# Nanobody substitutions against a DUF971 domain-containing protein

Target, a DUF971 domain-containing protein from an Ignavibacteria bacterium: MLPTSIKIVEKDYLKIEWKDNNVSLIKLSTLRHNCPCALCASEKENRGDKYFPIYSVEELTISNINIIGNYALGITWKDGHNTGIYEFGYLKKIDNSKST

Starting nanobody, numbered sequentially: QVQLQESGGGLVQPGGSLRLSCAASGSIFGINNMGWYRQAPGKQREQVATINYDGSTDYADSVKGRFTISRDNAKNTVYLQMNSLKPEDTAVYYCNAWLRLSPYDIVYSWGQGTQVTVSS

Predicted complex (target, then binder):
């Protein structure tokens, strides 16, 4: 499913409007916690159930977003972390795992 | 209101060339990715070519070697150079882009389309 609009709302959510008119609202802390880059994935795997990072304001502030091809969102955080490439299907999965 | 506007379509003989242009109107922070799509009568819209913000490109197999996508970031404009045109290239050609409305607000937008007809 393809997005049609992506923006930061209320300073702490990523809002995604999808082509089917559904809306995802993902908290920035959840987005950072689920960063799919190799380094972040490795840290989660090595720490397992003990992976509970405490984030600084800069680690939870987005400085830039970019669309990568027609398949993913690239996020640059204010702390300089920019290696996370969030495929659109992955963004939907993150949102669905929290929708309760 | 920001809009995308295509131009350069028309009627051309097989083997001929056309250059399509698509310009964003209005005040924007920039354009992320841009692309060209086409839709022939009775068929689904298909990707023709895309160009990322970093200049990297992707082409449908049916147009590789014949079509070239390019962009002019200063003019917020994307181009499609179409060479060696064939009757099967006949379609309405649409541009699209991710338009940056603010540093953190991007929206996917389509143009209205321009007709390309390749006819002997």
């Amino acid at each position: 499913m393809l997005p049609t609009s992506i923006k930061i709302v209320e300073k702490d959510y990523l809002k995604i409007e999808w082509k089917d008119n559904n809306v995802s609202l993902i908290k920035l802390s959840t987005l950072r916690h689920n960063c799919p880059c190799a380094l972040c994935a490795s840290e989660k795997e090595n720490r397992g159930d003990k992976y509970f990072p405490i984030y600084s304001v800069e680690e939870l502030t987005i400085s830039n977003i970019n669309i990568i091809g027609n398949y993913a969102l690239g996020i640059t955080w204010k702390d300089g972390h920019n290696t996370g490439i969030y495929e659109f299907g992955y963004l939907k999965k993150i949102d669905n795992s929290k929708s309760t | 209101q920001v809009q995308l506007q295509e131009s350069g379509g028309g009627l051309v003989q097989p083997g001929g060339s056309l250059r399509l242009s698509c310009a964003a109107s209005g005040s924007i922070f920039g354009i992320n990715n841009m692309g060209w799509y086409r839709q022939a009568p009775g068929k689904q819209r298909e990707q023709v070519a895309t160009i990322n913000y970093d200049g990297s490109t992707d082409y449908a197999d049916s147009v590789k070697g014949r079509f070239t996508i390019s962009r002019d970031n200063a003019k917020n404009t994307v181009y499609l150079q179409m060479n060696s045109l064939k009757p099967e290239d006949t379609a309405v050609y649409y541009c699209n882009a991710w338009l940056r409305l603010s540093p953190y607000d991007i929206v996917y937008s389509w143009g209205q389309g321009t007709q390309v007809t390749v006819s002997s």

All structures and binding effects are computed rather than measured, and may be mistaken.

## CDR3 and the neighbouring loops

Y104S+I106L changes two CDR3 residues. Tyr104 packs against target Ile8 and Ser63, Ile106 against target Ile6 and Ile67, and their backbones hydrogen-bond to Ile8 and Ile6, respectively. Much weaker binding is computed than for the parent, the starting design. No reliable pose emerges. Serine can still pair through its backbone, so lost ring packing is a plausible cause, although leucine may contribute.

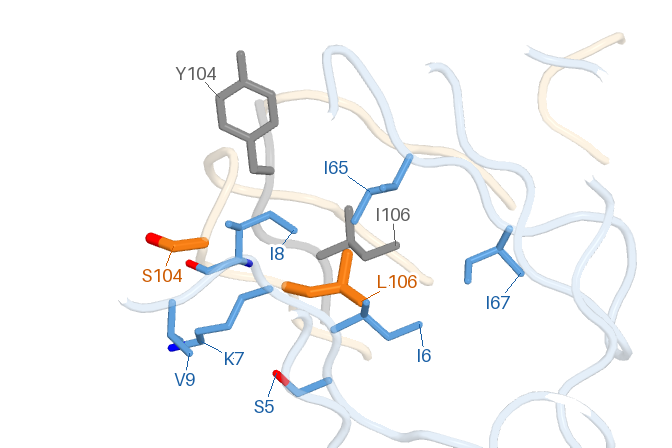
Y104S+I106L overlaid on the parent's pose near target Ile6, Ile8 and Ile67, with old side chains gray, new ones orange and target residues blue. Throughout, dashed lines are the polar contacts of just the one model drawn; only those that persist from model to model count as bonds in the text.

N32Y+W98Y+Y108Q alters Asn32, which hydrogen-bonds to target Asn66 and the Ile67 backbone; Trp98, which lies against target Pro3, Thr4 and Ile67; and Tyr108, which pairs with target Thr4. Against the parent, the prediction is strongly negative. The complex is poorly defined, perhaps because polar bonds and aromatic surface are disturbed together.

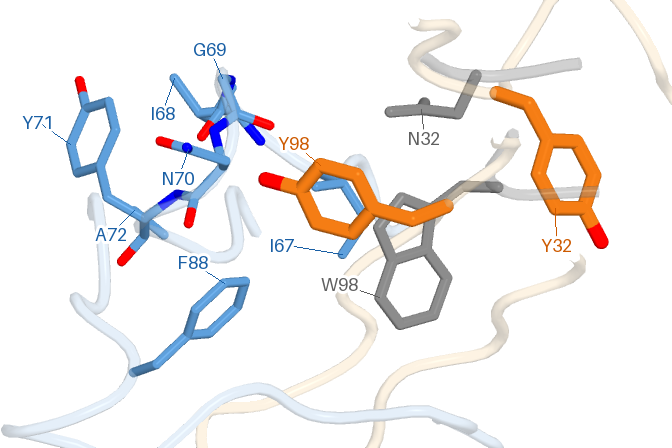
W98Y and N32Y overlaid on the parent's pose near target Ile67, Gly69 and Asn70.

N33Y+I106G replaces Asn33, which bonds to the backbone of target Ile67 and Gly69, and strips the side chain from Ile106. Should the binder carry both, its predicted affinity holds roughly steady. Tyr33 rests on target Gly69 and Asn70, while Gly106 keeps the backbone bond to target Ile6. Binder Arg100 loses its bonds to target Ile65 and Asn66, but Pro103 and Tyr104 now reach that Ile65, possibly compensating. The parent is retained.

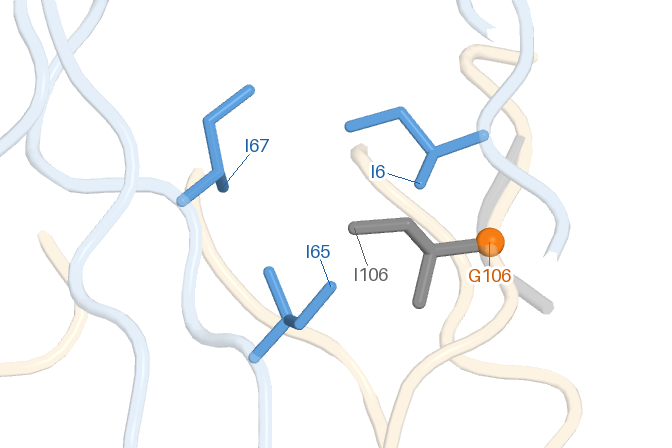
I106G beside target Ile6, Ile65 and Ile67.

N33R+Y53I+Y104S affects the backbone contacts of Asn33, the packing of Tyr53 on target Asn66 and that of Tyr104 on target Ile8 and Ser63. It yields a far looser predicted binder, with no dependable placement. Ser104 recurs from the first candidate, casting suspicion on removal of the ring without isolating it.

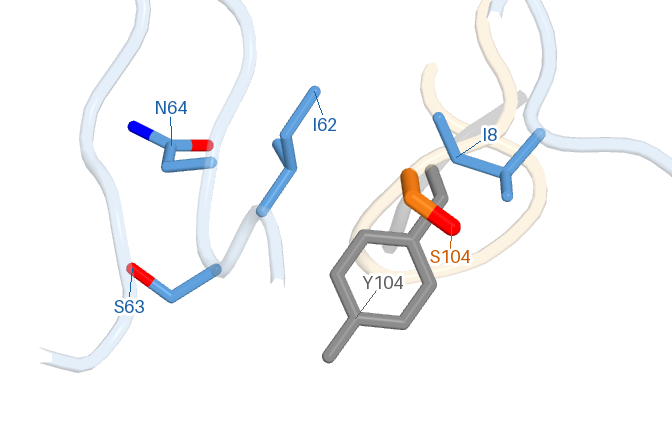
Y104S near target Ile8, Ile62 and Ser63.

## The strand pairing along target Thr4 to Ile8

P103T+D105N changes Pro103, which grazes target Asn64, and Asp105, which lies against target Lys7. Tighter binding is computed, and this candidate becomes the parent. Thr103 remains peripheral and Asn105 still meets Lys7. Binder Tyr104 gains a hydrogen bond to the target Ile62 backbone, and Tyr37 and Trp98 bond to target Asn70, while the bonds from Asn32 to target Asn66 and Arg100 to target Asn64 disappear. Releasing the proline constraint may let the loop settle differently, but neither substitution is tested alone.

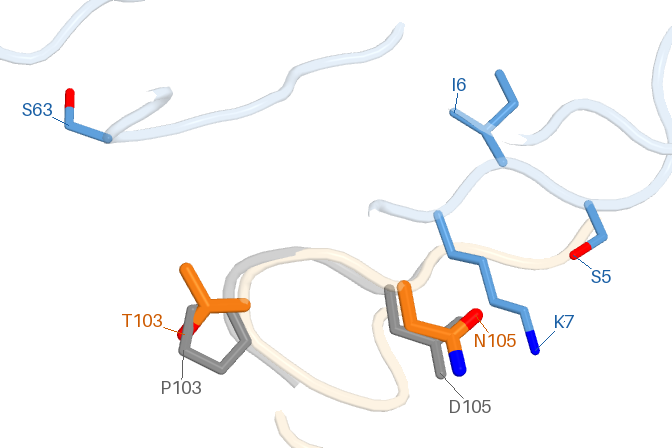
P103T+D105N near target Lys7 and Ser63.

W98F+V107E+Y108F replaces Trp98, now touching target Pro3, Thr4, Ile6, Ile67 and Asn70; Val107, on target Ser5; and Tyr108, on target Thr4. The computed outcome is sharply negative relative to the parent, and the binding mode is unresolved. A charge at 107 may be unwelcome, and phenylalanine at 98 cannot make the indole's hydrogen bond to Asn70, but these effects are inseparable here.

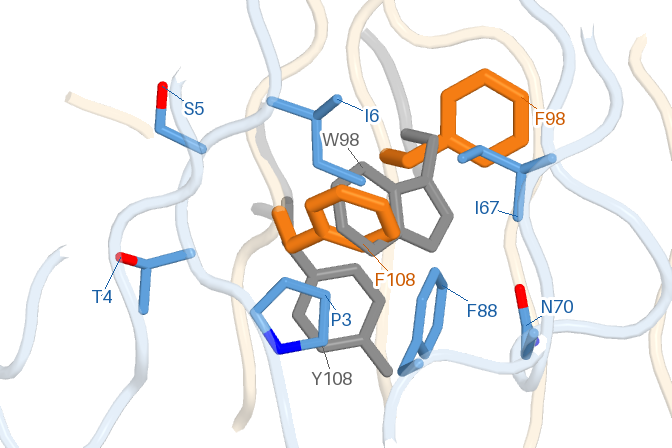
Y108F and W98F near target Pro3, Thr4, Ile67 and Phe88.

R100T+Y104Q removes Arg100, which bonds to target Asn66 and the Ile65 backbone, and Tyr104, which covers target Ile8, Ile62 and Ser63. With this pair, affinity is expected to fall steeply. No credible complex is obtained. Threonine lacks arginine's reach and glutamine lacks a flat packing face, either of which could explain the loss.

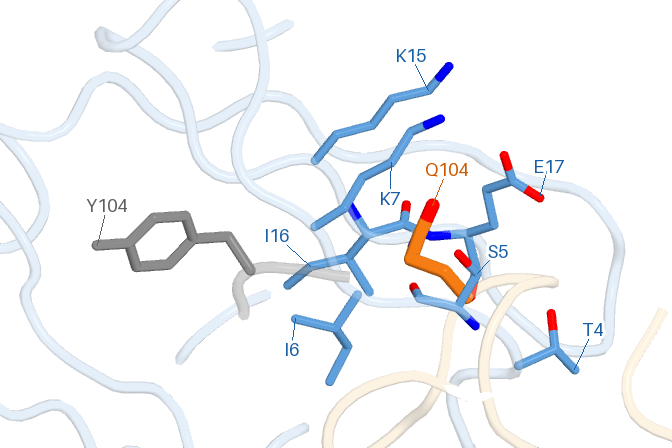
Y104Q overlaid on the parent's pose, with target Ser5, Ile6 and Lys7 drawn.

Y53F+I106M changes Tyr53, against target Asn66, and Ile106, against target Ile65 and Ile67. The modelled result is a much looser binder without a trustworthy pose. Methionine's longer side chain may fit poorly between the target isoleucines, although the missing hydroxyl at 53 could also matter.

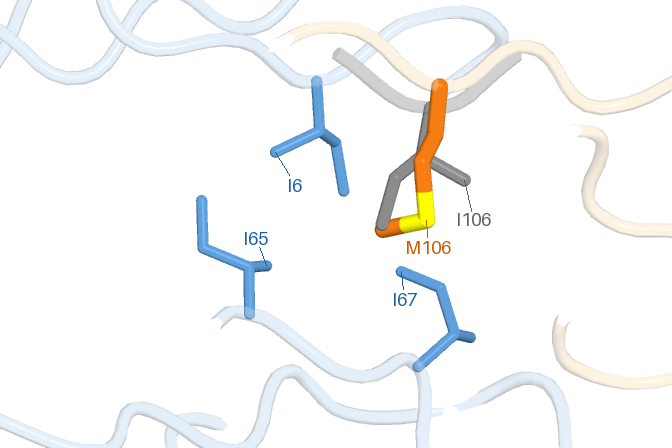
I106M overlaid on the parent's pose near target Ile6, Ile65 and Ile67.

## The hydrophobic patch around target Pro3, Ile67 and Phe88

N32L+N105D+Y108F alters Asn32, on target Asn66 and Ile67; Asn105, on target Lys7; and Tyr108, whose contacts are confined to target Thr4. Binding is computed to tighten, making this the new parent. The pose shifts. Phe108 keeps its backbone pairing and spreads across target Pro3, Thr4, Ile6, Ile67 and Phe88, while the restored Asp105 forms a salt bridge with Lys7. Leu32 has no persistent contact, and binder Asn33 and Tyr37 lose their hydrogen bonds to the target. Framework Arg45 now meets target Leu2, and Trp36 and Gln47 meet target Asn70.

Burial of a nonpolar ring plausibly helps. However, Y108F also appeared in a candidate predicted to bind far more weakly, so any benefit depends on context.

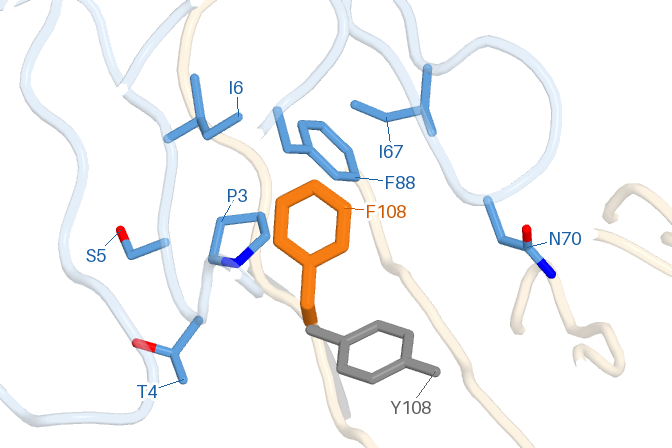
Y108F among target Pro3, Thr4, Ile6, Ile67 and Phe88.

T103L+F108G changes Thr103, which only brushes target Ser63 to Ile65, and deletes the Phe108 ring from its patch. The prediction is strongly unfavorable compared with the parent, and no convincing pose remains. Given how little Thr103 touches, the vacated patch is the likelier cause.

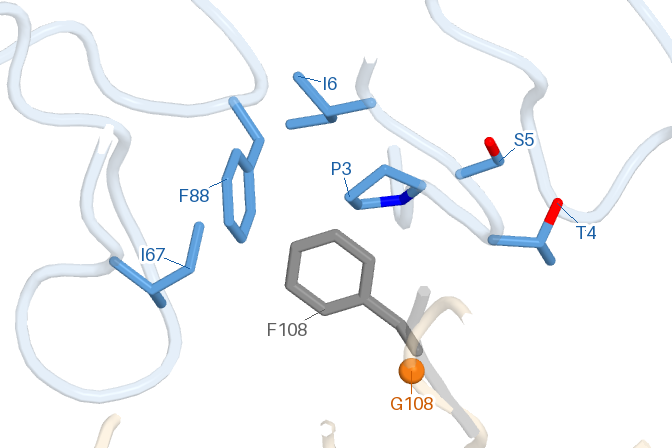
F108G overlaid on the parent's pose near target Pro3, Ile6, Ile67 and Phe88.

W98L+F108A shrinks Trp98, now resting only on target Ile67, together with Phe108. Should the binder carry these substitutions, its predicted affinity drops markedly. Its position on the target becomes uncertain. Leucine and alanine are nonpolar but probably too small to cover the surface occupied by the two aromatic residues.

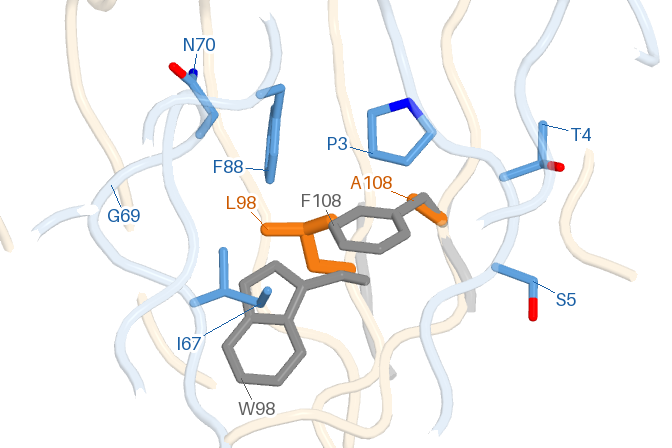
F108A and W98L overlaid on the parent's pose near target Pro3, Ile67 and Phe88.

G35A+T50M+I106V involves Gly35, just within reach of target Asn70; Thr50, on target Gly69; and Ile106, on target Ile65 and Ile67. The set gives a far looser binder in the prediction, with no well-defined complex. Added bulk at 35 and 50 might crowd the target's Gly69–Asn70 loop, though valine's role is unknown.

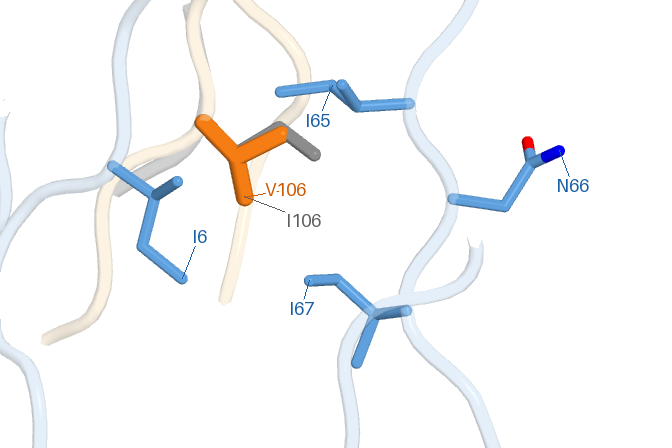
I106V beside target Ile6, Ile65 and Ile67.

## The target Gly69 loop and the CDR3 contacts

N52Y+W98F replaces Asn52, which has no lasting target contact, and Trp98, on target Ile67. Tighter binding is computed, and both substitutions are carried forward. Tyr52 hydrogen-bonds to the target Gly69 backbone, Phe98 preserves the Ile67 packing, and framework Trp110 gains contact with target Asn70. Tyrosine probably spans a gap that asparagine cannot. Tryptophan had already lost its Asn70 bond in this pose, which may be why W98F is accommodated here.

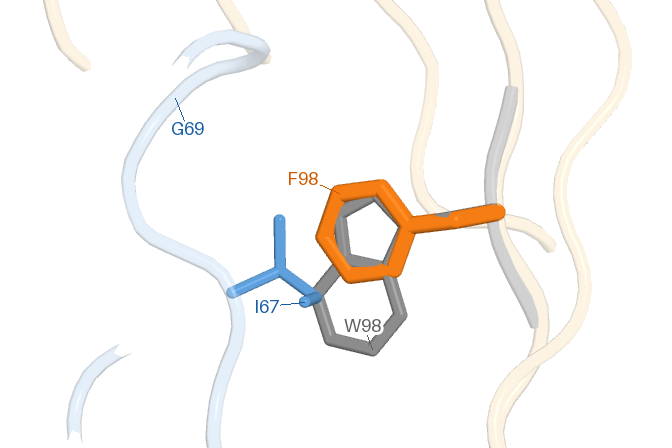
W98F beside target Ile67 and Gly69.

I106V+V107A trims Ile106, on target Ile65 and Ile67, and Val107, which lightly contacts target Thr4 and Ser5. Relative to the parent, the computed effect is strongly negative, leaving no reliable pose. Reduced packing or weaker strand propensity could contribute. Size at 106 is not a sufficient explanation, since glycine was tolerated alongside N33Y in the starting design.

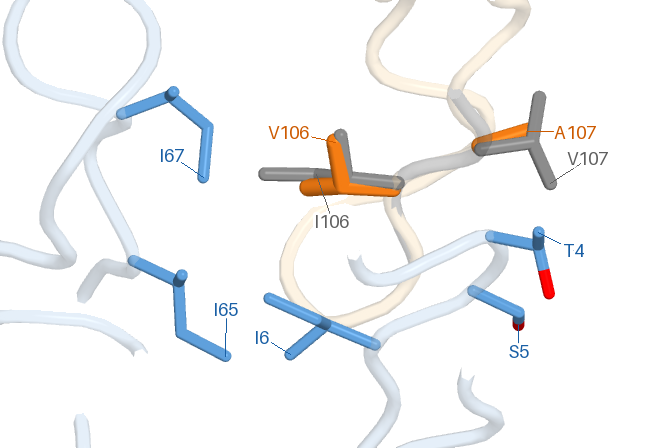
I106V+V107A near target Ser5, Ile6, Ile65 and Ile67.

Y52F+Y104F removes the hydroxyls from Tyr52 and Tyr104, which bond to the backbone of target Gly69 and Ile62, respectively. With both changes, affinity is predicted to fall, though the complex still forms. Phe104 retains the ring packing and backbone pairing but loses the Ile62 bond. Phe52 merely skims target Ile67, and binder Thr50 leaves Gly69. At least one hydroxyl therefore appears useful, and the parent stays.

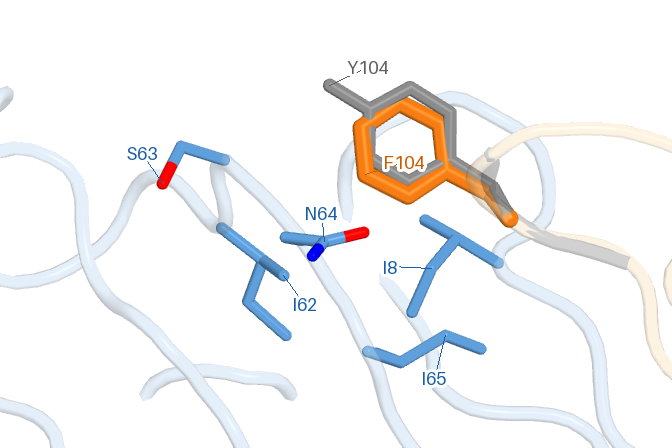
Y104F near target Ile8, Ile62 and Ser63.

Y104M+F108Y changes Tyr104, against target Ile8, Ile62 and Ser63, and Phe108, against target Pro3 to Ile6, Ile67 and Phe88. It yields a much looser predicted binder whose placement is unresolved. Methionine offers neither ring nor hydroxyl. Tyr108 was compatible with the starting pose, but its hydroxyl may be difficult to bury in the shifted one.

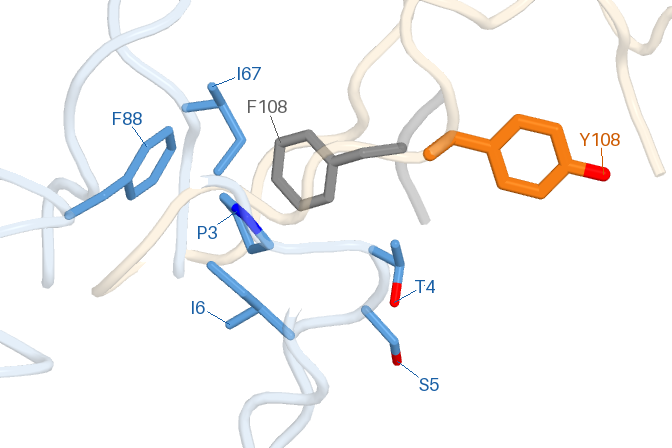
F108Y overlaid on the parent's pose near target Pro3, Ile6, Ile67 and Phe88.

## The resulting interface

The best design carries N32L+N52Y+W98F+P103T+Y108F, with Asp105 restored. It has a confidently modelled interface and is predicted to bind far better than the start.

Final sequence: QVQLQESGGGLVQPGGSLRLSCAASGSIFGILNMGWYRQAPGKQREQVATIYYDGSTDYADSVKGRFTISRDNAKNTVYLQMNSLKPEDTAVYYCNAFLRLSTYDIVFSWGQGTQVTVSS

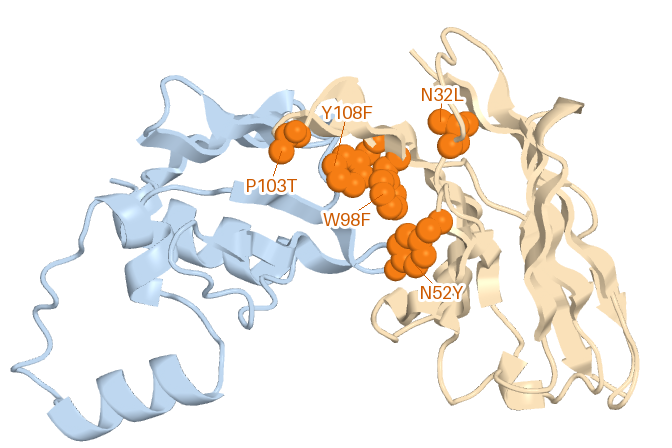
The final complex, with the target pale blue, the binder pale orange and side chains that differ from the start as orange spheres.

The predictions favor a CDR3 whose backbone at 104, 106 and 108 pairs with target Ile8, Ile6 and Thr4. They favor phenylalanine at binder 108 over the patch formed by target Pro3, Ile6, Ile67 and Phe88, and an aromatic residue at 98 against Ile67. Tyrosine suits binder 104, packing on target Ile8 and bonding to the Ile62 backbone, and binder 52, reaching the Gly69 backbone. Isoleucine is the safest choice at binder 106, and Arg100 supplies a long donor to the target Ile65 backbone. Binder 105 accepts aspartate or asparagine beside target Lys7. Framework residues, including Arg45, Gln47 and Trp110, complete the interface around target Leu2 and Asn70.

The predictions discourage nonaromatic residues at binder 98, 104 and 108, removal of both tyrosine hydroxyls at 52 and 104, and, more tentatively, added bulk at 35 and 50 or charge at 107. Because every candidate combines substitutions, each preference remains an inference.